# Editing a nanobody against a cyanovirin-N domain protein

The starting design was a 120-residue nanobody (VHH), modelled against a cyanovirin-N domain-containing protein from Sordariomycetes fungi. The target sequence may represent a single domain of that protein. All structures and binding effects described here were computed, and none was measured.

Target sequence: MLFGRDFIPTVLALALSATSAEATIAIGTAAGFNVMWVDGTDPCRWTRINNQPDNPCNIHLANGLSGNGFKYMLEGCGGPLWLVNDDGSFNSNCRSASANLACNVHRTYLC

Starting nanobody: QVQLQESGGGLVQAGGSLRLSCAASGRIDSSYDLAWFRQTPGKEREFVAAIIWSRGIILYADSVKGRLTISRGNAKNTVSLQMNVLKPDDTAVYYCAARRYRPRGEIFYWGQGTQVTVSS

Predicted complex (target, then binder):
Amino acid sequence: MLFGRDFIPTVLALALSATSAEATIAIGTAAGFNVMWVDGTDPCRWTRINNQPDNPCNIHLANGLSGNGFKYMLEGCGGPLWLVNDDGSFNSNCRSASANLACNVHRTYLC
Amino acid sequence: QVQLQESGGGLVQAGGSLRLSCAASGRIDSSYDLAWFRQTPGKEREFVAAIIWSRGIILYADSVKGRLTISRGNAKNTVSLQMNVLKPDDTAVYYCAARRYRPRGEIFYWGQGTQVTVSS
Repeated sequence: MLFGRDFIPTVLALALSATSAEATIAIGTAAGFNVMWVDGTDPCRWTRINNQPDNPCNIHLANGLSGNGFKYMLEGCGGPLWLVNDDGSFNSNCRSASANLACNVHRTYLC
Repeated sequence: QVQLQESGGGLVQAGGSLRLSCAASGRIDSSYDLAWFRQTPGKEREFVAAIIWSRGIILYADSVKGRLTISRGNAKNTVSLQMNVLKPDDTAVYYCAARRYRPRGEIFYWGQGTQVTVSS
């Protein structure tokens, strides 16, 4: 008779704080577009913001970045840049960080 | 066409408070976002806080959230930055800015800056 062996489910809810604040986001240009991607991941898998002559700020991305699945919005174009999260909260200030990368990707900022 | 003037900077002990004010002359209306930026020597100017009309929100950089408060001033065409629990890392030149979004880029107007120094 096997009574009293209650299985207590471990409520280890992995509260994965998907902290997009820890990712560094690269901003740049590629293929005639303004683009962004997760710094340290493949720059050839950039996400398009809009077409280059247009202002890349205040643009809602259609899809999350390939490197982490999150969406961001660039702010401050014409002056110092900062990045906001999809919910409108502050993510980071940006800094100039020019580099020529694979796939003719040109990085201009890190956020 | 827009001129901005900051005031209220100075020297304060860590943990102290300051209130910055910015007066705008010229044609400032509700189509302009109002913001504060800061700059330390050798670094680029960085965002601190803004009132963003286009999204109806107030936004703060994480490093100042809960300590600094942006608001419209009592006088017409003014914006204020209440700075509490100041840290040595808050030492910078603080700039008032007004911006208006354009499809080809934003137009920024800048004040001359006011120095804030927080001693330990």

Residues are numbered sequentially along each chain, without an antibody numbering scheme.

The nanobody met the target with its framework as well as its loops. Framework residues F37, F47 and W110 covered a hydrophobic patch formed by the target's P80, W82 and F90, joined by L59 from CDR2. The nanobody's CDR3 lay along two target loops, P53 to N55 and G76 to G79. Three binder arginines formed salt bridges: R55 and R99 with the target's E75, and R104 with its D54.

## 1. E106L

The first design carried E106L in CDR3, and the predicted effect was strongly negative. The glutamate had rested against the target's G76 and C77 and hydrogen-bonded to their backbone, although it also sat near the like charge of the target's E75. With leucine, the nanobody could not be placed reliably. Leucine's side chain cannot form hydrogen bonds, so losing them may have cost more than removing the repulsion gained. The starting design remained the running best.

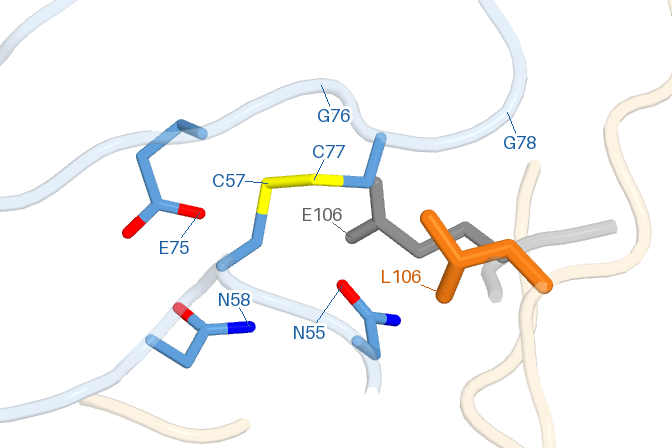
E106L near the target's E75, G76 and C77, with the old side chain in gray, the new one in orange and target residues in blue. These views use one predicted model apiece and draw its polar contacts as dashes; only those that persist from model to model count as bonds in the text.

## 2. F108N

F108N, also in CDR3, had a negative predicted effect and was dropped. The phenylalanine had lain across the target's G76, G78 and G79. Glycines leave the backbone exposed, offering a surface that suits a flat ring. Asparagine hydrogen-bonded to the G78 backbone but touched only that residue, and the binder's E106 lost its backbone-to-backbone hydrogen bond with C77. The new polar contact apparently did not make up for the lost coverage.

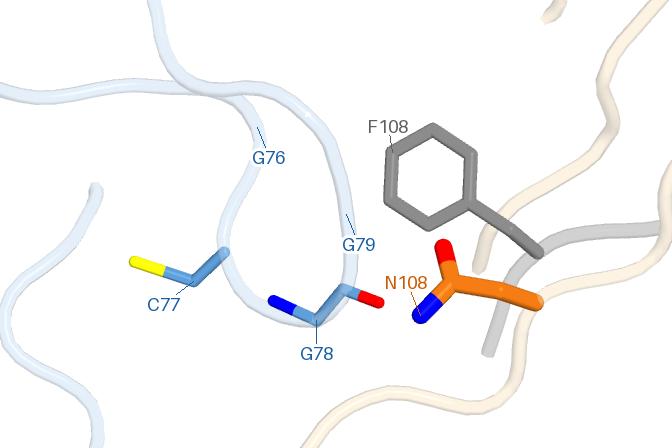
F108N beside the target's G76, C77, G78 and G79.

## 3. L59I

For L59I in CDR2, the predicted effect was negative. Leucine had reached the target's W82, S89 and F90, whereas isoleucine reached only F90, and the backbone bond between the binder's E106 and the target's C77 again disappeared. The two side chains have the same atoms, but isoleucine branches closer to the backbone, which suggests that shape mattered here as well as hydrophobicity. Leucine stayed.

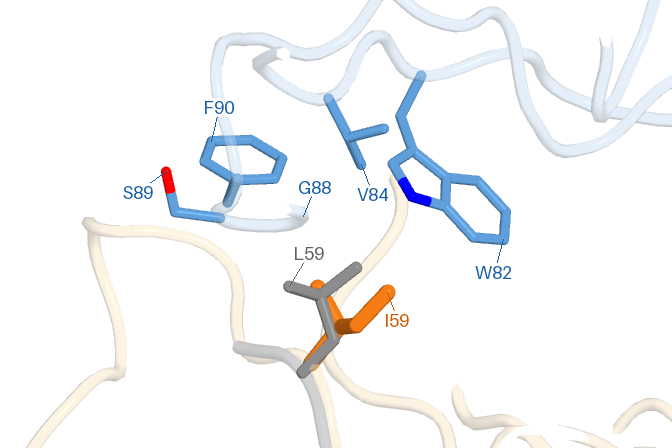
L59I with the target's W82, S89 and F90.

## 4. R102T and R104H

This design paired R102T with R104H in CDR3, and the predicted effect was negative. R102 had hydrogen-bonded through its backbone to the target's N55, while R104 had bonded to the P53 backbone and paired with D54. Neither replacement kept a stable contact, and the binder's P103 lost its backbone bond to N55.

New hydrogen bonds from the binder's R55 to N58 and from its E106 to N55 did not rescue the design. Histidine is shorter than arginine and mostly uncharged, a plausible reason for the lost salt bridge, but the cost could not be divided between the edits. Neither was kept.

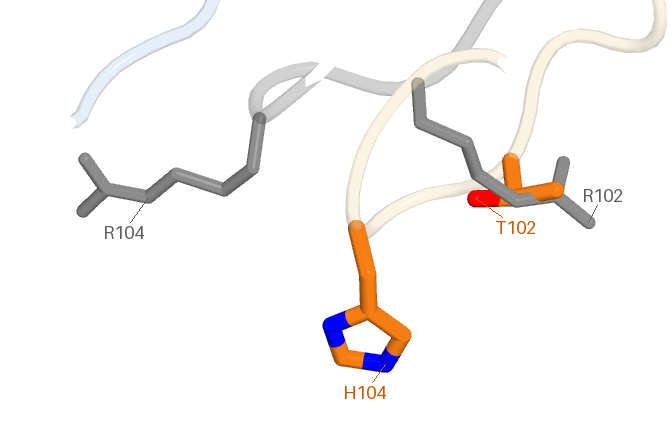
R102T and R104H, with the old binder laid onto the new pose and no target residue close enough to be drawn.

## 5. R55F, P103H, R104L and E106I

R55F in CDR2 came together with P103H, R104L and E106I in CDR3, for a strongly negative predicted effect. No dependable binding pose emerged. The edits removed the side chains that had paired with the target's E75 and D54, along with the one that had hydrogen-bonded to G76 and C77. Stripping so much polar chemistry from a polar surface probably hurt, though no single edit could be blamed. The set was discarded.

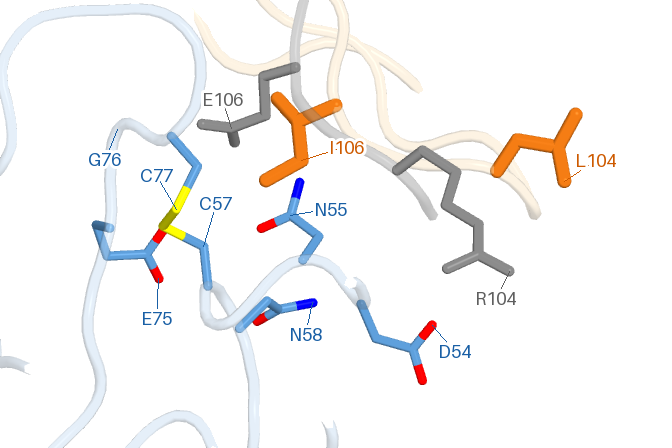
R104L and E106I near the target's D54, N55, E75, G76 and C77.

## 6. R55H and L59F

The predicted effect of R55H with L59F, both in CDR2, was strongly negative. R55 had paired with the target's E75, and L59 had nestled against W82, S89 and F90. The variant's position on the target was too uncertain to read new contacts from it. A weakened charge pair, a poorly fitting ring or both could have been responsible. The starting design was still the running best.

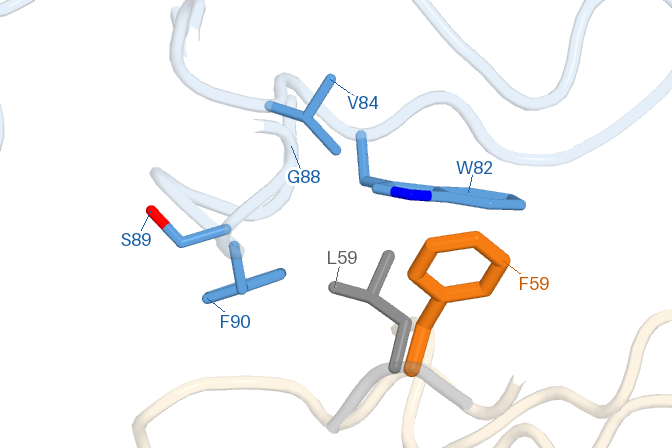
L59F near the target's W82, S89 and F90, with the variant laid onto the earlier design's pose.

## 7. L59G

L59G gave a negative predicted effect and was set aside. Without a side chain, this CDR2 position made no lasting contact with the target, giving up W82, S89 and F90. The binder's E106 also traded its backbone bond with C77 for a hydrogen bond to N55. As with isoleucine, the result suggested a cost to covering less of the target's aromatic patch.

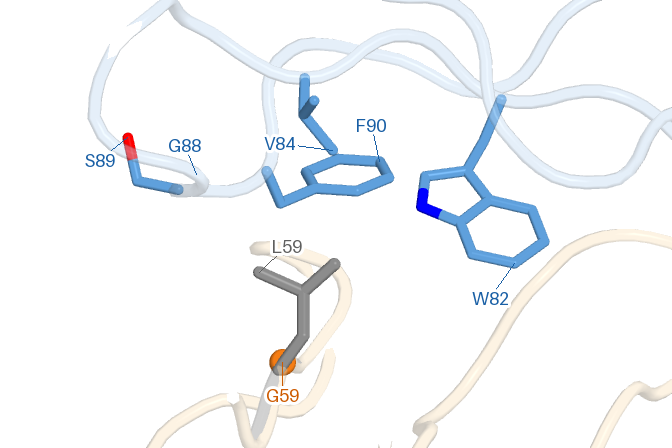
L59G with the target's W82, S89 and F90.

## 8. R104V

With R104V alone in CDR3, the predicted effect was negative. Arginine had reached the target's P53 backbone and D54 carboxylate, and a short, nonpolar valine could reproduce neither interaction. The modelled pose became unreliable, so the new contacts were unknown. Still, this single edit supported the inference that a long, positively charged side chain was useful here, and R104 was retained.

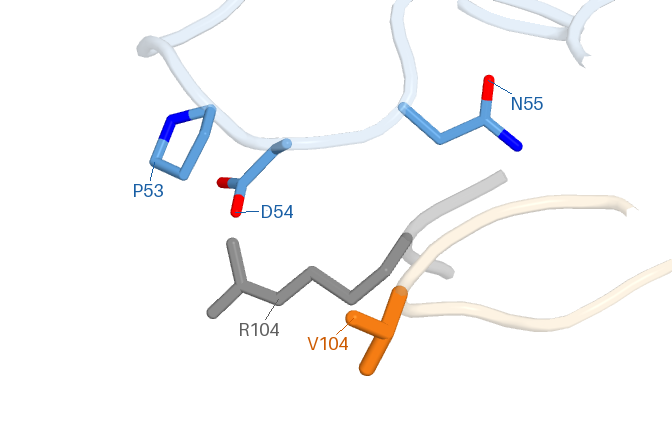
R104V near the target's P53, D54 and N55.

## 9. P103K

P103K in CDR3 had a positive predicted effect. Proline had contributed a backbone-to-backbone hydrogen bond with the target's N55. Lysine preserved it and added a salt bridge to D54, which was already paired with the binder's R104. The gain probably came from bringing more positive charge to this acidic residue without disturbing the backbone contact. This design became the running best.

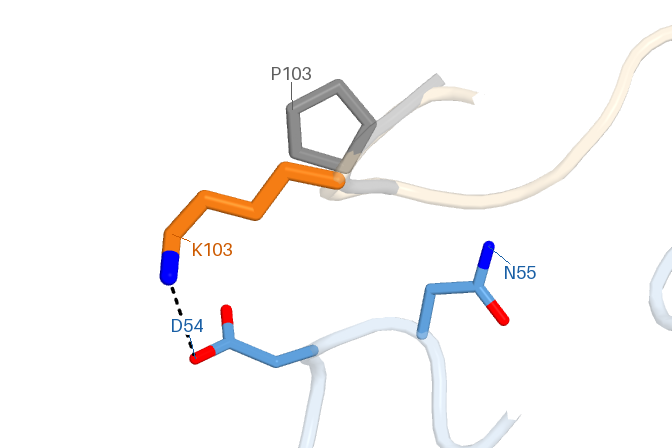
P103K beside the target's D54 and N55.

## 10. L59H and R104S

Adding L59H in CDR2 and R104S in CDR3 made the predicted effect strongly negative. The leucine had covered the target's W82, S89 and F90, and the arginine had paired with D54. With both replaced, the complex could not be modelled with confidence, even with K103 present. Either a more polar residue on the aromatic patch or the lost charge might have contributed. The running best kept L59 and R104.

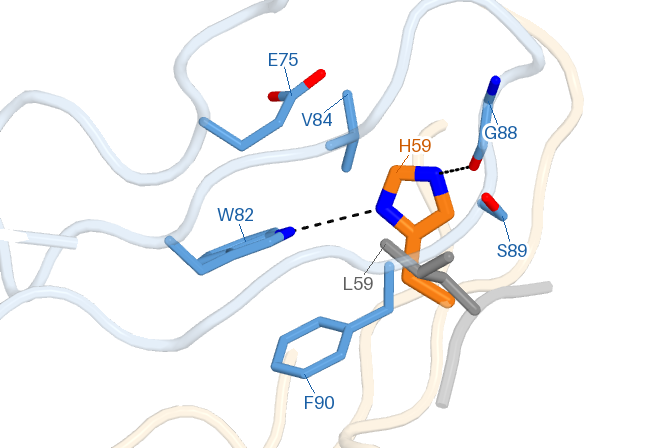
L59H near the target's W82, V84, S89 and F90.

## 11. R99E

For R99E in CDR3, the predicted effect was strongly negative. In the running best, R99 had formed a salt bridge with the target's E75 and leaned against W82. The glutamate variant had no trustworthy pose. Reversing the charge would have put an acid near E75, with the binder's acidic E106 already close by, so repulsion was a likely cause. The edit was rejected.

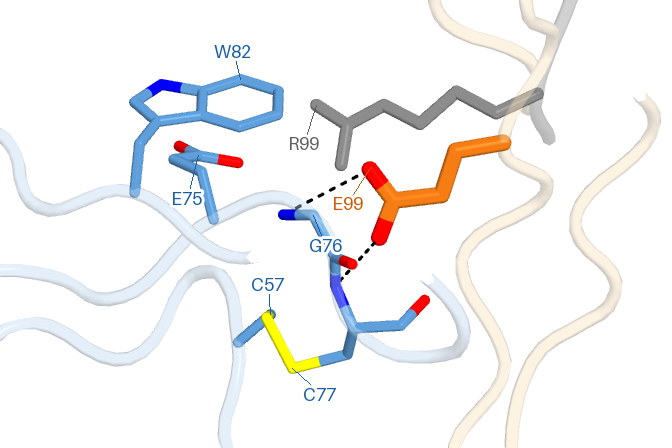
R99E near the target's E75, G76 and W82.

## 12. R99F

At the same position, R99F had a strongly positive predicted effect. Phenylalanine gave up the salt bridge to the target's E75 and only grazed W82, so its own contacts explained little.

The larger change was nearby. The binder's Y101 gained hydrogen bonds to the target's E75 and the G76 backbone, and settled against C57. The binder's E106 was no longer close to E75, though it lost a hydrogen bond to C77, and F108 lost touch with G76. A neutral ring at position 99 may have let CDR3 rearrange so that tyrosine became the partner of E75. Read this way, R99E had suffered more from its added negative charge than from the missing salt bridge. R99F joined P103K in the running best.

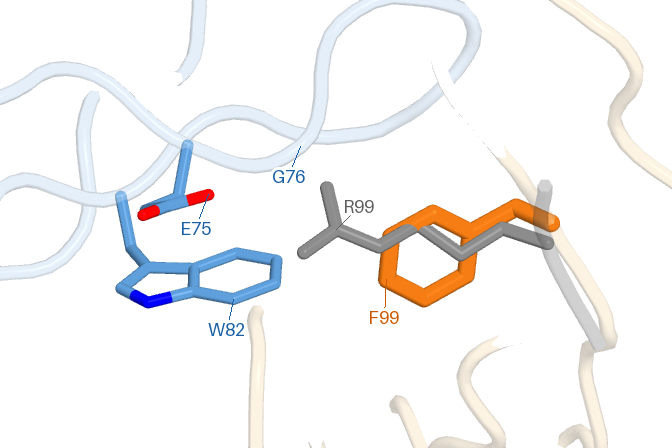
R99F with the target's E75, G76 and W82.

## 13. L34I and R102K

Together, L34I in CDR1 and R102K in CDR3 produced a positive predicted effect. Position 34 had no consistent target contact before or after, and lysine at 102 merely brushed the target's N55, as arginine had. The contacts did not explain the gain, and neither conservative edit could be credited alone. Both were carried forward.

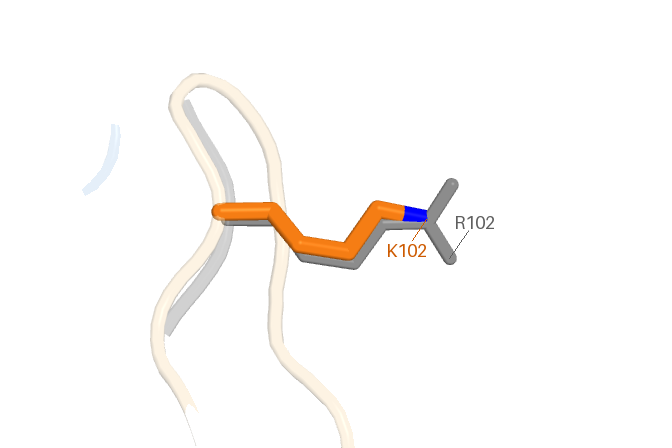
R102K, with no target residue close enough to be drawn.

## 14. S31D

The predicted effect of S31D in CDR1 was essentially neutral. Neither serine nor aspartate made a persistent contact with the target. Unlike at position 99, the added negative charge was away from the interface, which probably explained why it was tolerated. The running best kept serine.

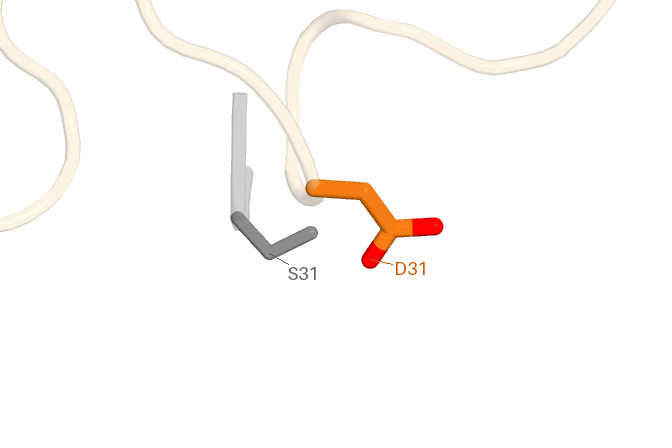
S31D, with no target residue near enough to appear.

## 15. D33T, W53L, I57R and L59W

This design combined D33T in CDR1 with W53L, I57R and L59W in CDR2, and its predicted effect was positive. Positions 33 and 53 stayed out of regular contact with the target. At 57, isoleucine had only skimmed the target's G88, whereas arginine hydrogen-bonded to its backbone. At 59, leucine's contacts with W82, S89 and F90 gave way to tryptophan's with E75, W82 and V84, plus a hydrogen bond to the G88 backbone.

The binder's A50 also came against W82 and its F99 against G76, while its R55 lost the salt bridge to E75. Tryptophan offers both a broad ring and a hydrogen-bond donor, which may have suited a hydrophobic patch edged by exposed backbone. No design isolated its contribution, however. All four edits entered the running best.

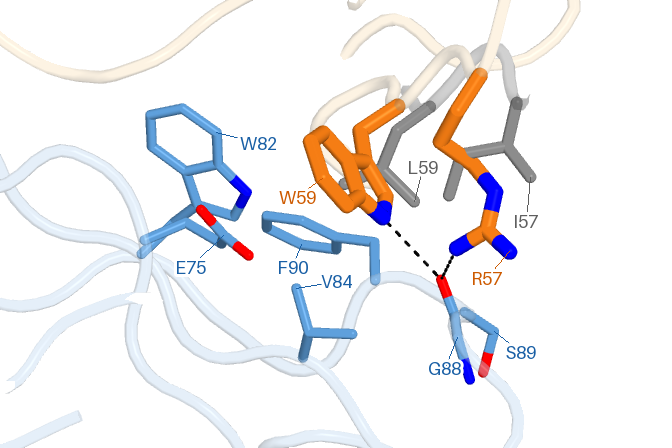
L59W and I57R with the target's E75, W82, V84 and G88.

## 16. Y101H

Y101H in CDR3 had a negative predicted effect. Tyrosine had nestled among the target's N55, C57, N58, E75, G76 and C77, hydrogen-bonding to E75 and the G76 backbone. Histidine kept much of the packing but bonded to N58 and the C77 backbone instead, losing E75 altogether. The shorter side chain probably could not match the reach of tyrosine's hydroxyl. Y101 was kept.

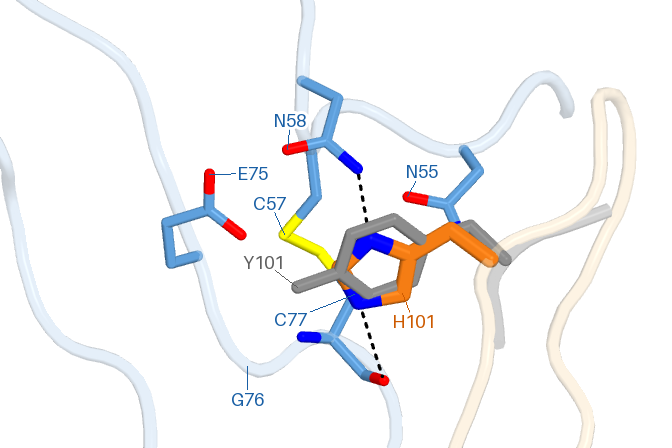
Y101H among the target's N55, C57, N58, E75, G76 and C77.

## The final nanobody and what the target wants

Design 15 was the best overall, carrying D33T, L34I, W53L, I57R, L59W, R99F, R102K and P103K. Relative to the start, the predicted effect was strongly positive, and the interface was modelled with confidence.

Final nanobody: QVQLQESGGGLVQAGGSLRLSCAASGRIDSSYTIAWFRQTPGKEREFVAAIILSRGRIWYADSVKGRLTISRGNAKNTVSLQMNVLKPDDTAVYYCAAFRYKKRGEIFYWGQGTQVTVSS

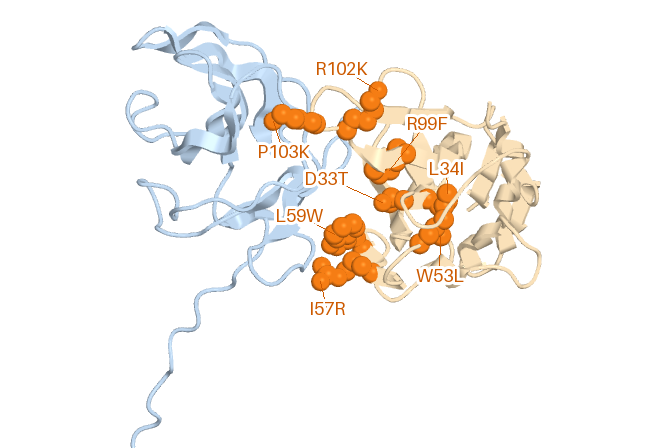
The whole final complex, with the target in pale blue, the binder in pale orange and side chains that differ from the start as orange spheres.

The predictions favored aromatic cover for the target's P80, W82, V84 and F90, supplied by the binder's F37, F47, W110 and W59. The framework residues were never varied, and W59 arrived alongside other edits, including the R57 that joined it in bonding to the target's G88. Isoleucine and glycine at 59 did worse than leucine, as did the combinations containing phenylalanine or histidine there.

Along CDR3, the predictions favored long, positive side chains at 103 and 104 facing the target's D54, and a flat ring at 108 over its glycine-rich loop. The target's E75 did not need a salt bridge: it was better served by phenylalanine at binder position 99 with a hydrogen-bonding tyrosine at 101. The changes to avoid were an acid at 99, a shorter, uncharged residue at 104, a nonpolar replacement for E106, and smaller side chains at 101 or 108.